# A nanobody at the helix and strands of a DUF1795 protein

A tyrosine near the end of a helix offers a binder both an aromatic ring and a stretch of backbone. Together with nearby glycines, a glutamate and a largely hydrophobic strand surface, it forms a site on the DUF1795 domain-containing protein of Cyclobacterium amurskyense, the target of this nanobody design. Every structure and effect described here was computed by predicting the complex and assessing its interface, and none was measured.

Target sequence: MSLDEYYQTFVTYGGLEELSSYEKLSEGEETINGLKGKWFECKYKDRGIFVTNLIYLIPKGDKIFMLTSFSSTEKYPKYKDNFLGMIKSFEAM

Starting nanobody, numbered sequentially along its chain: QVQLVESGGALVQPGGSLRLSCAASGFTISFPGMRWYRQAPGKEREWVAGMYGVQGVTSYEDSVKGRFTISRDDARNTVYLQMNSLKPEDTAVYYCNVRYYGEYWGQGTQVTVSS

In silico complex, binder last:
Amino acid sequence: MSLDEYYQTFVTYGGLEELSSYEKLSEGEETINGLKGKWFECKYKDRGIFVTNLIYLIPKGDKIFMLTSFSSTEKYPKYKDNFLGMIKSFEAM
Amino acid sequence: QVQLVESGGALVQPGGSLRLSCAASGFTISFPGMRWYRQAPGKEREWVAGMYGVQGVTSYEDSVKGRFTISRDDARNTVYLQMNSLKPEDTAVYYCNVRYYGEYWGQGTQVTVSS
Repeated sequence: MSLDEYYQTFVTYGGLEELSSYEKLSEGEETINGLKGKWFECKYKDRGIFVTNLIYLIPKGDKIFMLTSFSSTEKYPKYKDNFLGMIKSFEAM
Repeated sequence: QVQLVESGGALVQPGGSLRLSCAASGFTISFPGMRWYRQAPGKEREWVAGMYGVQGVTSYEDSVKGRFTISRDDARNTVYLQMNSLKPEDTAVYYCNVRYYGEYWGQGTQVTVSS
């Protein structure tokens, strides 16, 4: 299954859009160290608190890895920076 | 072939507890959203609880919040619905649901809450 097919399967069937106050924020592609990744960013309400969720799909070897980060929407900008740093380290390995 | 098989339905008294199971095959339960629905006699099928994304975010219909808990066991490829503080209005056939290259339902399991 290609990266694009895997991504479409996740966004189609993962069901996150059924969550309370769900909002798609953004999506995109990025190539880091020659490896193409796809990502998806959304917001929803979980037990009374708004949460922002970043999901990143990265091919590595013959597998596709799904890395997720979620935090309260207030703390998200800081967590996003940390998560992107971790993505760069994961792809360098 | 996607298959869902529910079990655990029973007759219980009000205030009792039950745990329903949904054994899945043909896909890995941690990927697509997994849902419990129920249908009481003469009523339309209604959503009860769901578990979504690989992180397993849960969501519940208002009337069951605090009483029902959806969970999963990835090793057994099985989704559970723990039902506590059961009331007569919880009487229904309970169905497991997944959307994964189609929409699939189990056969249902009967829960009856009666004194």

## The helix end and its glycines

The first trial combined P32L, G33T and Y100I. The binder's Pro32 and Tyr100 had rested against target Tyr13, while Gly33 made backbone hydrogen bonds with target Tyr13 and Gly14. The variant ranked far worse than the starting design and could not be placed reliably. Disturbed packing around Tyr13 was a possible cause, though no single change could be blamed.

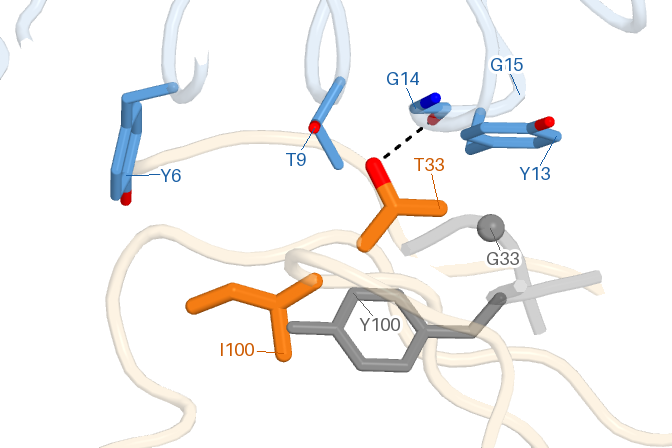
G33T and Y100I are shown with old side chains in gray, new ones in orange, and target residues, including Thr9, Tyr13 and Gly14, in blue. Only one of the repeated predictions is pictured each time, with dashes for its possible hydrogen bonds; the text goes by what most predictions agree on, which may be fewer bonds.

G53I and V54L altered CDR2, where Gly53 had bonded to the backbone of target Gly14 and Val54 had touched target Met66. The modelled interaction became much weaker, with no dependable pose. Glycine permits close approaches and unusual backbone angles, which a branched isoleucine may have hindered.

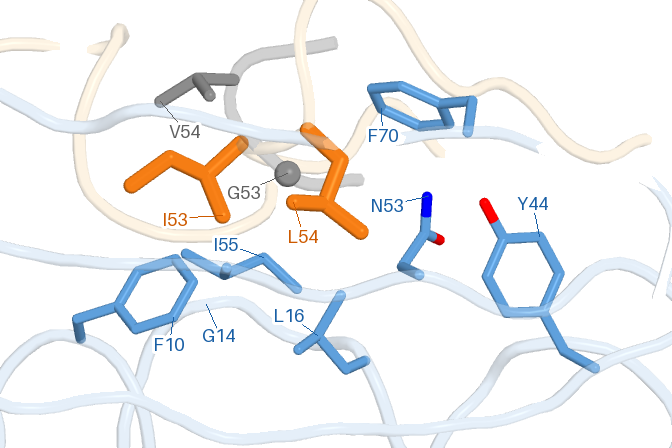
G53I and V54L appear near target Phe10, Gly14 and Leu16.

Next came G33S with R99W, changing the glycine bonded to the helix end and the CDR3 arginine that formed a salt bridge with target Glu18. This pair came out far behind in the prediction, and its placement was uncertain. Tryptophan cannot supply arginine's positive charge, which offered a plausible explanation.

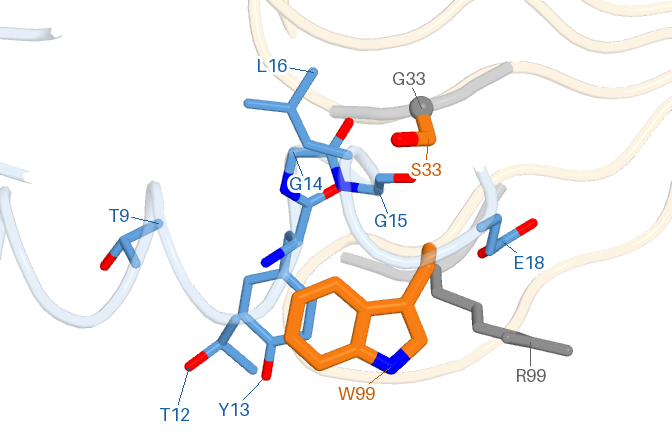
G33S and R99W are laid onto the earlier pose beside target Tyr13, Gly14 and Glu18.

## The strand surface and the neighboring helices

Q55N shortened a binder side chain that had hydrogen-bonded to target Asn53 and lain against target Phe70. It ranked better and became the working design. Asn55 only grazed target Asn53, Thr68 and Phe70. Elsewhere, binder Tyr100 took over the hydrogen bond to target Thr9 from Tyr101, Phe31 left target Tyr6, and Gly33 lost its bond to target Gly14. The shorter amide may have let the loops settle differently, but the contacts did not clearly explain the gain.

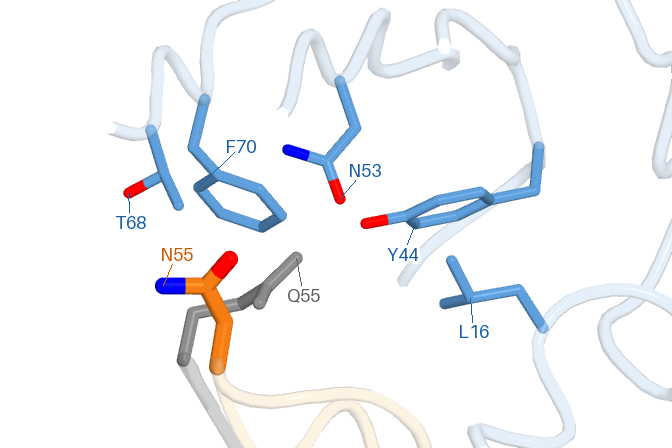
Q55N is shown among target Asn53, Thr68 and Phe70.

G33L, R35K and R99L were then tried together. Gly33 had bonded to the backbone of target Tyr13, and both arginines had paired with target Glu18. The result ranked far worse than the working design and gave no trustworthy pose. Lysine preserves a positive charge whereas leucine removes it, making position 99 a reasonable suspect.

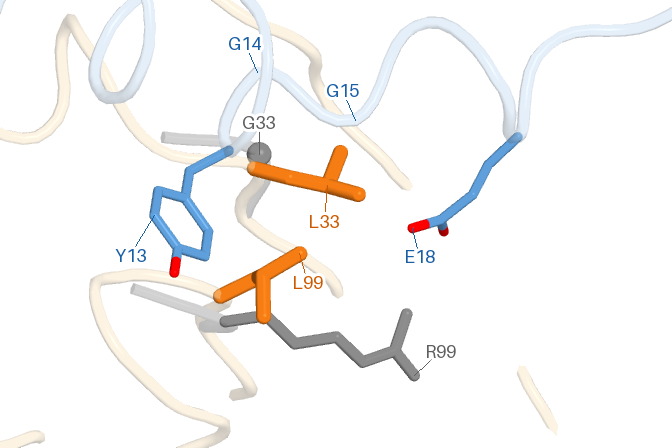
G33L and R99L are superimposed on the earlier pose near target Tyr13 and Glu18.

F31L and Y52M replaced aromatic residues. Phe31 had brushed target Thr9 and Phe10, while Tyr52 had covered target Gly15, Glu18 and Leu19 and hydrogen-bonded to the glutamate. The modelled interaction weakened greatly, leaving no reliable contacts to inspect. Losing broad ring surfaces may have loosened the fit.

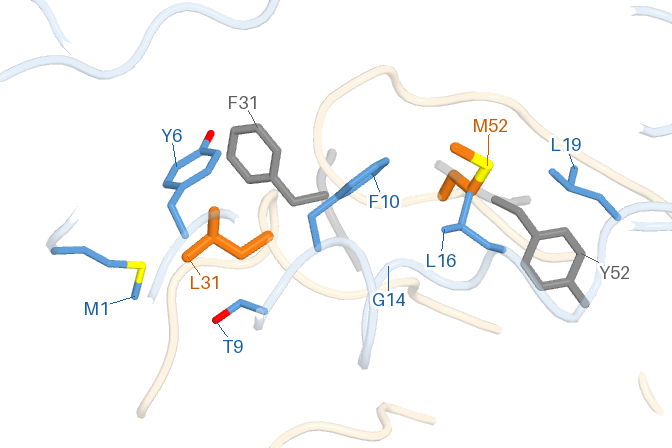
F31L and Y52M appear with target Thr9, Phe10, Leu16 and Leu19.

The next trial joined G33A, V57I and Y101K. Gly33 and Tyr101 had met target Tyr13 through backbone and side chain respectively, and Val57 had nestled against target Leu19, Tyr44 and Phe70. The variant came out behind in the prediction. Those contacts survived, Lys101 added a backbone hydrogen bond to Tyr13, Phe31 regained target Tyr6, and Asn55 bonded to target Thr68. However, the hydrogen bonds from Tyr52 to target Glu18 and from Tyr100 to target Thr9 disappeared, perhaps outweighing the gains.

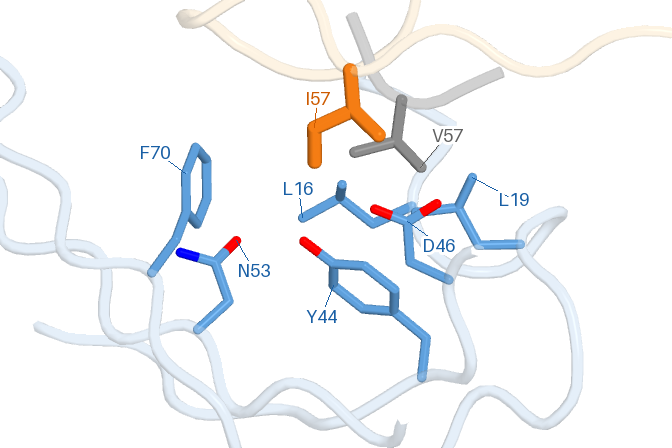
V57I is shown against target Leu19, Tyr44 and Phe70.

V57K and Y100T changed that same valine and the tyrosine that had lain against target Thr9 and Tyr13. The design ranked far worse, with no settled position on the target. Placing a charge among hydrophobic residues can be costly, and threonine probably could not cover the surface that a ring had.

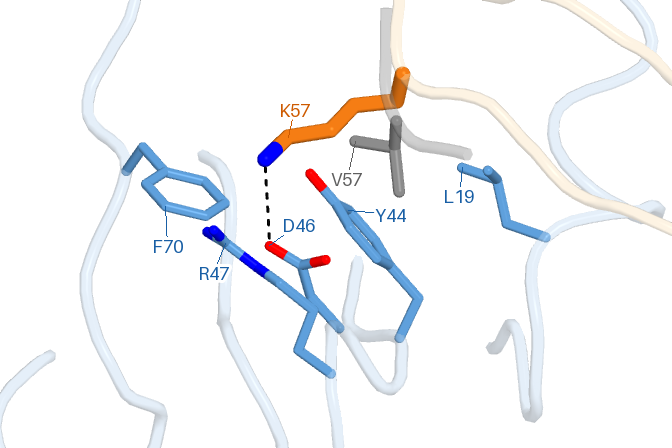
V57K appears beside target Leu19, Tyr44, Asp46 and Phe70.

G33A, V54F and Y100D altered the binder's backbone partner for target Tyr13, its valine on target Met66, and its ring along target Thr9 and Tyr13. A much weaker modelled interaction followed, without a credible pose. Aspartate is a poor substitute for aromatic packing, and phenylalanine may have been too bulky, but their effects were not separated.

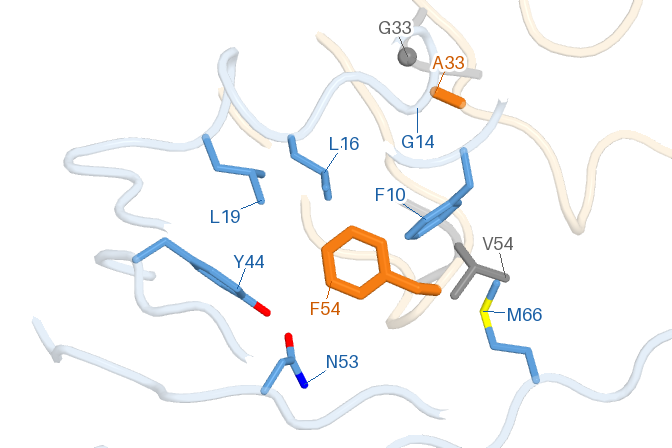
G33A and V54F are shown near target Phe10, Gly14 and Met66.

## Around target Glu18 and Leu19

R99L, on its own, replaced an arginine that had formed a salt bridge with target Glu18. It came out far behind in the prediction, and the complex could not be modelled with confidence. This isolated change suggested that the charge pair mattered, consistent with the earlier trials that removed Arg99.

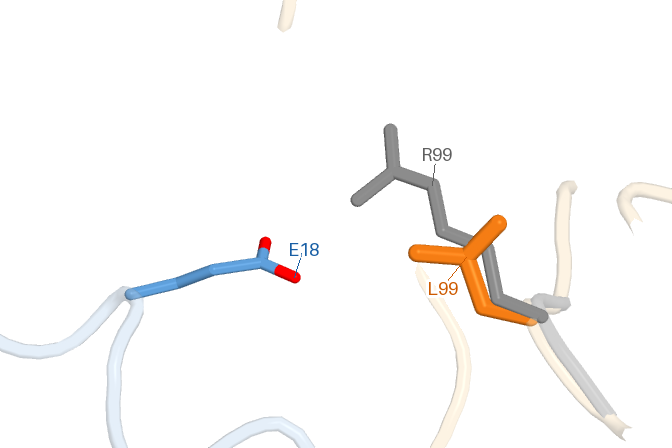
R99L is laid onto the earlier pose opposite target Glu18.

S59Y enlarged a CDR2 residue that had only skimmed target Leu19. The variant ranked far worse. The nanobody adopted a different pose, with Tyr59 against target Leu16 and hydrogen-bonded to target Asn53. In this sequence background, the ring apparently favored a poorer overall arrangement.

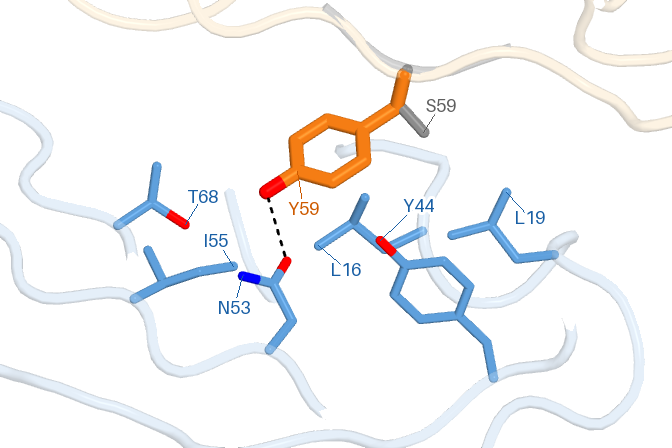
S59Y is shown near target Leu16 and Asn53, with the old binder laid onto the new pose.

F31Y, P32N and Y52V came as a group. Phe31 had lightly touched target Thr9 and Phe10, Pro32 had grazed target Tyr13 and Gly14, and Tyr52 had engaged target Gly15, Glu18 and Leu19. The modelled interaction got weaker. Tyr31 sat more firmly on its partners and Asn32 remained peripheral, while Gly33 recovered its bond to Gly14 and Arg35 pressed against Glu18. Val52 touched target Leu16 and Leu19 but no longer reached Gly15 or Glu18, a possible source of the decline.

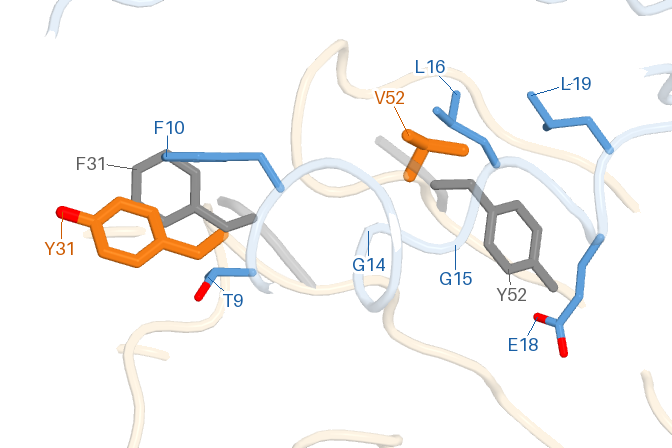
F31Y and Y52V appear with target Thr9, Phe10, Glu18 and Leu19.

P32Y, Y52V and R99M changed the same proline and tyrosine, along with the arginine paired with target Glu18. This combination fell far behind in the prediction and yielded no dependable structure. Removing Arg99 could have been enough, given its effect alone.

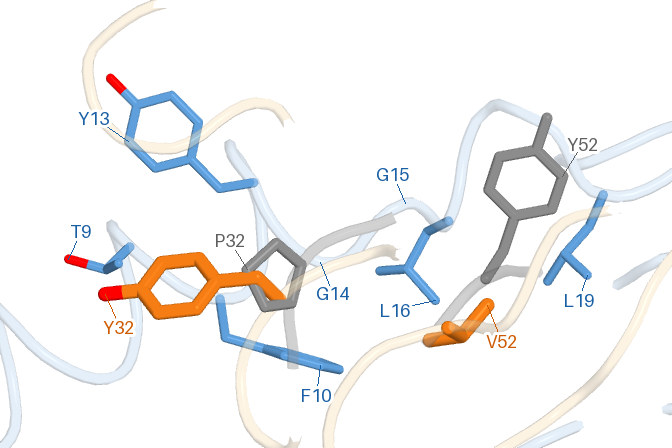
P32Y and Y52V are shown near target Tyr13, Gly15 and Leu19.

## CDR1 and CDR2 across the site

V54F and V57L enlarged the valines that had touched, respectively, target Met66 and the target patch of Leu19, Tyr44 and Phe70. The pair ranked far worse. Phe54 still met Met66, Leu57 lost Phe70, and the hydrogen bond to target Thr9 passed from binder Tyr100 back to Tyr101. Extra bulk may have fitted poorly, although these modest contact shifts did not explain so large a drop.

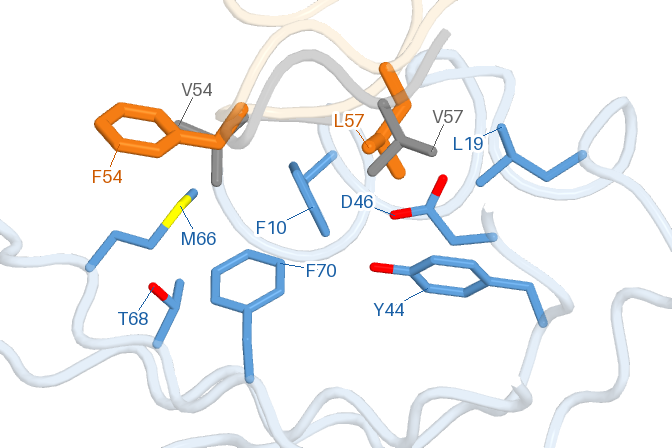
V54F and V57L appear against target Leu19, Tyr44, Met66 and Phe70.

P32I, G33L and S59Y were introduced together. Pro32 had grazed target Tyr13 and Gly14, Gly33 had bonded to the Tyr13 backbone, and Ser59 had skimmed target Leu19. The modelled interaction grew stronger, and all three changes entered the working design.

Ile32 now lay against target Thr9 and Tyr13, Leu33 kept the backbone bond while covering target Gly15, and Tyr59 met Leu19 and hydrogen-bonded to target Asp46. Binder Phe31 gained target Tyr6, Leu57 and Met66, while Tyr52 lost target Glu18 and Val54 lost Met66. Broader hydrophobic packing by CDR1 plausibly helped. Since S59Y alone had ranked far worse, its effect seemed to depend on the accompanying changes.

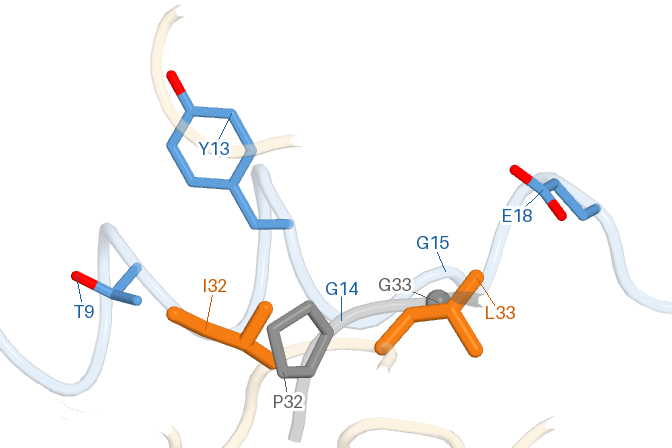
P32I and G33L are shown along target Thr9, Tyr13 and Gly15.

R35K and T58I replaced an arginine paired with target Glu18 and a threonine in faint contact with target Arg47. The variant came out ahead in the prediction, and both changes were kept. Lys35 preserved the salt bridge, Ile58 made no consistent target contact, and Tyr59 slipped off target Leu19. Lysine thus appeared adequate for the charge pair, but the contacts left the improvement unexplained.

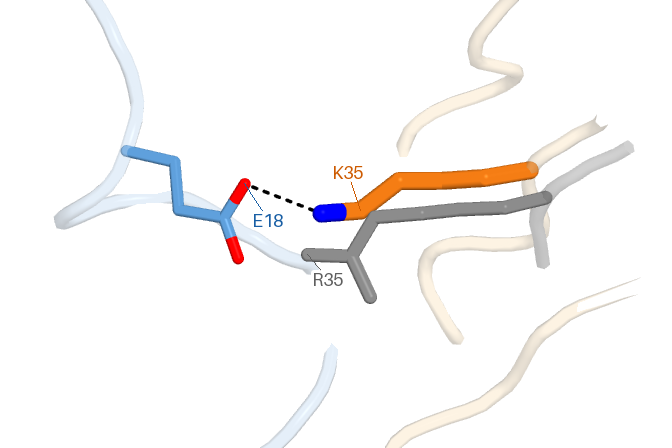
R35K is shown opposite target Glu18.

L33V and G53M changed residues that had made backbone hydrogen bonds to target Tyr13 and Gly14 respectively, with Leu33 also covering target Gly15. The design ranked far worse. Both bonds persisted, Val33 touched Gly14 and Gly15, and Tyr52 regained target Glu18 while leaving target Leu19. Binder Asn55 lost the packing and the hydrogen bond it had by then formed with target Met66. A side chain at position 53 may have displaced CDR2, though L33V could also have contributed.

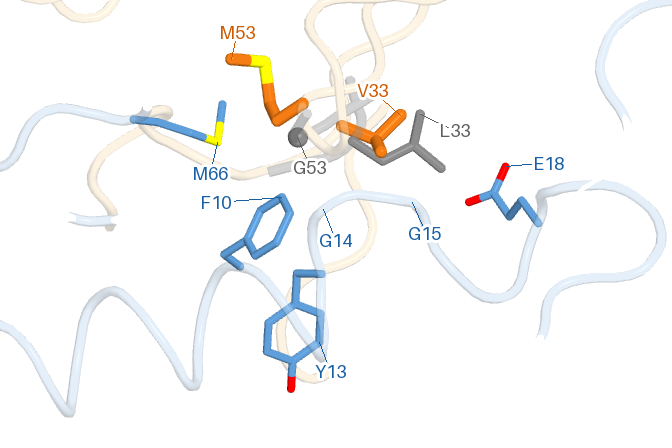
L33V and G53M appear near target Tyr13, Gly14, Gly15 and Met66.

## The whole interface

The best design carried P32I, G33L, R35K, Q55N, T58I and S59Y. It ranked far better than the start, and its interface was predicted with moderate confidence.

Final nanobody: QVQLVESGGALVQPGGSLRLSCAASGFTISFILMKWYRQAPGKEREWVAGMYGVNGVIYYEDSVKGRFTISRDDARNTVYLQMNSLKPEDTAVYYCNVRYYGEYWGQGTQVTVSS

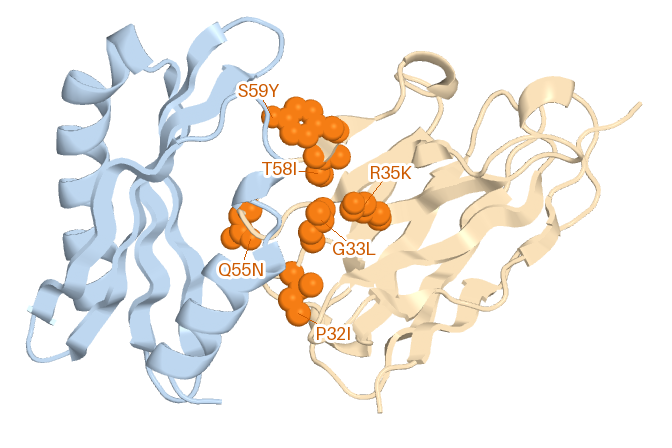
The final complex is shown with the target in pale blue, the binder in pale orange, and the side chains that differ from the start as orange spheres.

The predictions favored a binder that gripped the backbone of target Tyr13 and Gly14 through positions 33 and 53, and surrounded the tyrosine with Ile32, Tyr100 and Tyr101. Hydrophobic surface extended this grip, with Leu33 and Tyr52 over target Gly15 and Phe31 among target Tyr6, Phe10, Leu57 and Met66. Along the strands, compact Val54 met target Ile55 and Thr68, Asn55 bonded to the Met66 backbone, and Tyr59 bonded to target Asp46. The binder's framework Lys65 lay near target Arg47, a possible repulsion that went untested.

Positive charge was favored near target Glu18, with lysine or arginine at binder position 35. Every variant lacking Arg99 ranked far worse, although its salt bridge was not among the final contacts. The predictions also argued against replacing Gly53, enlarging Val54 or Val57, and removing the rings of Tyr52 or Tyr100, with the caution that each of those changes was tried only alongside others.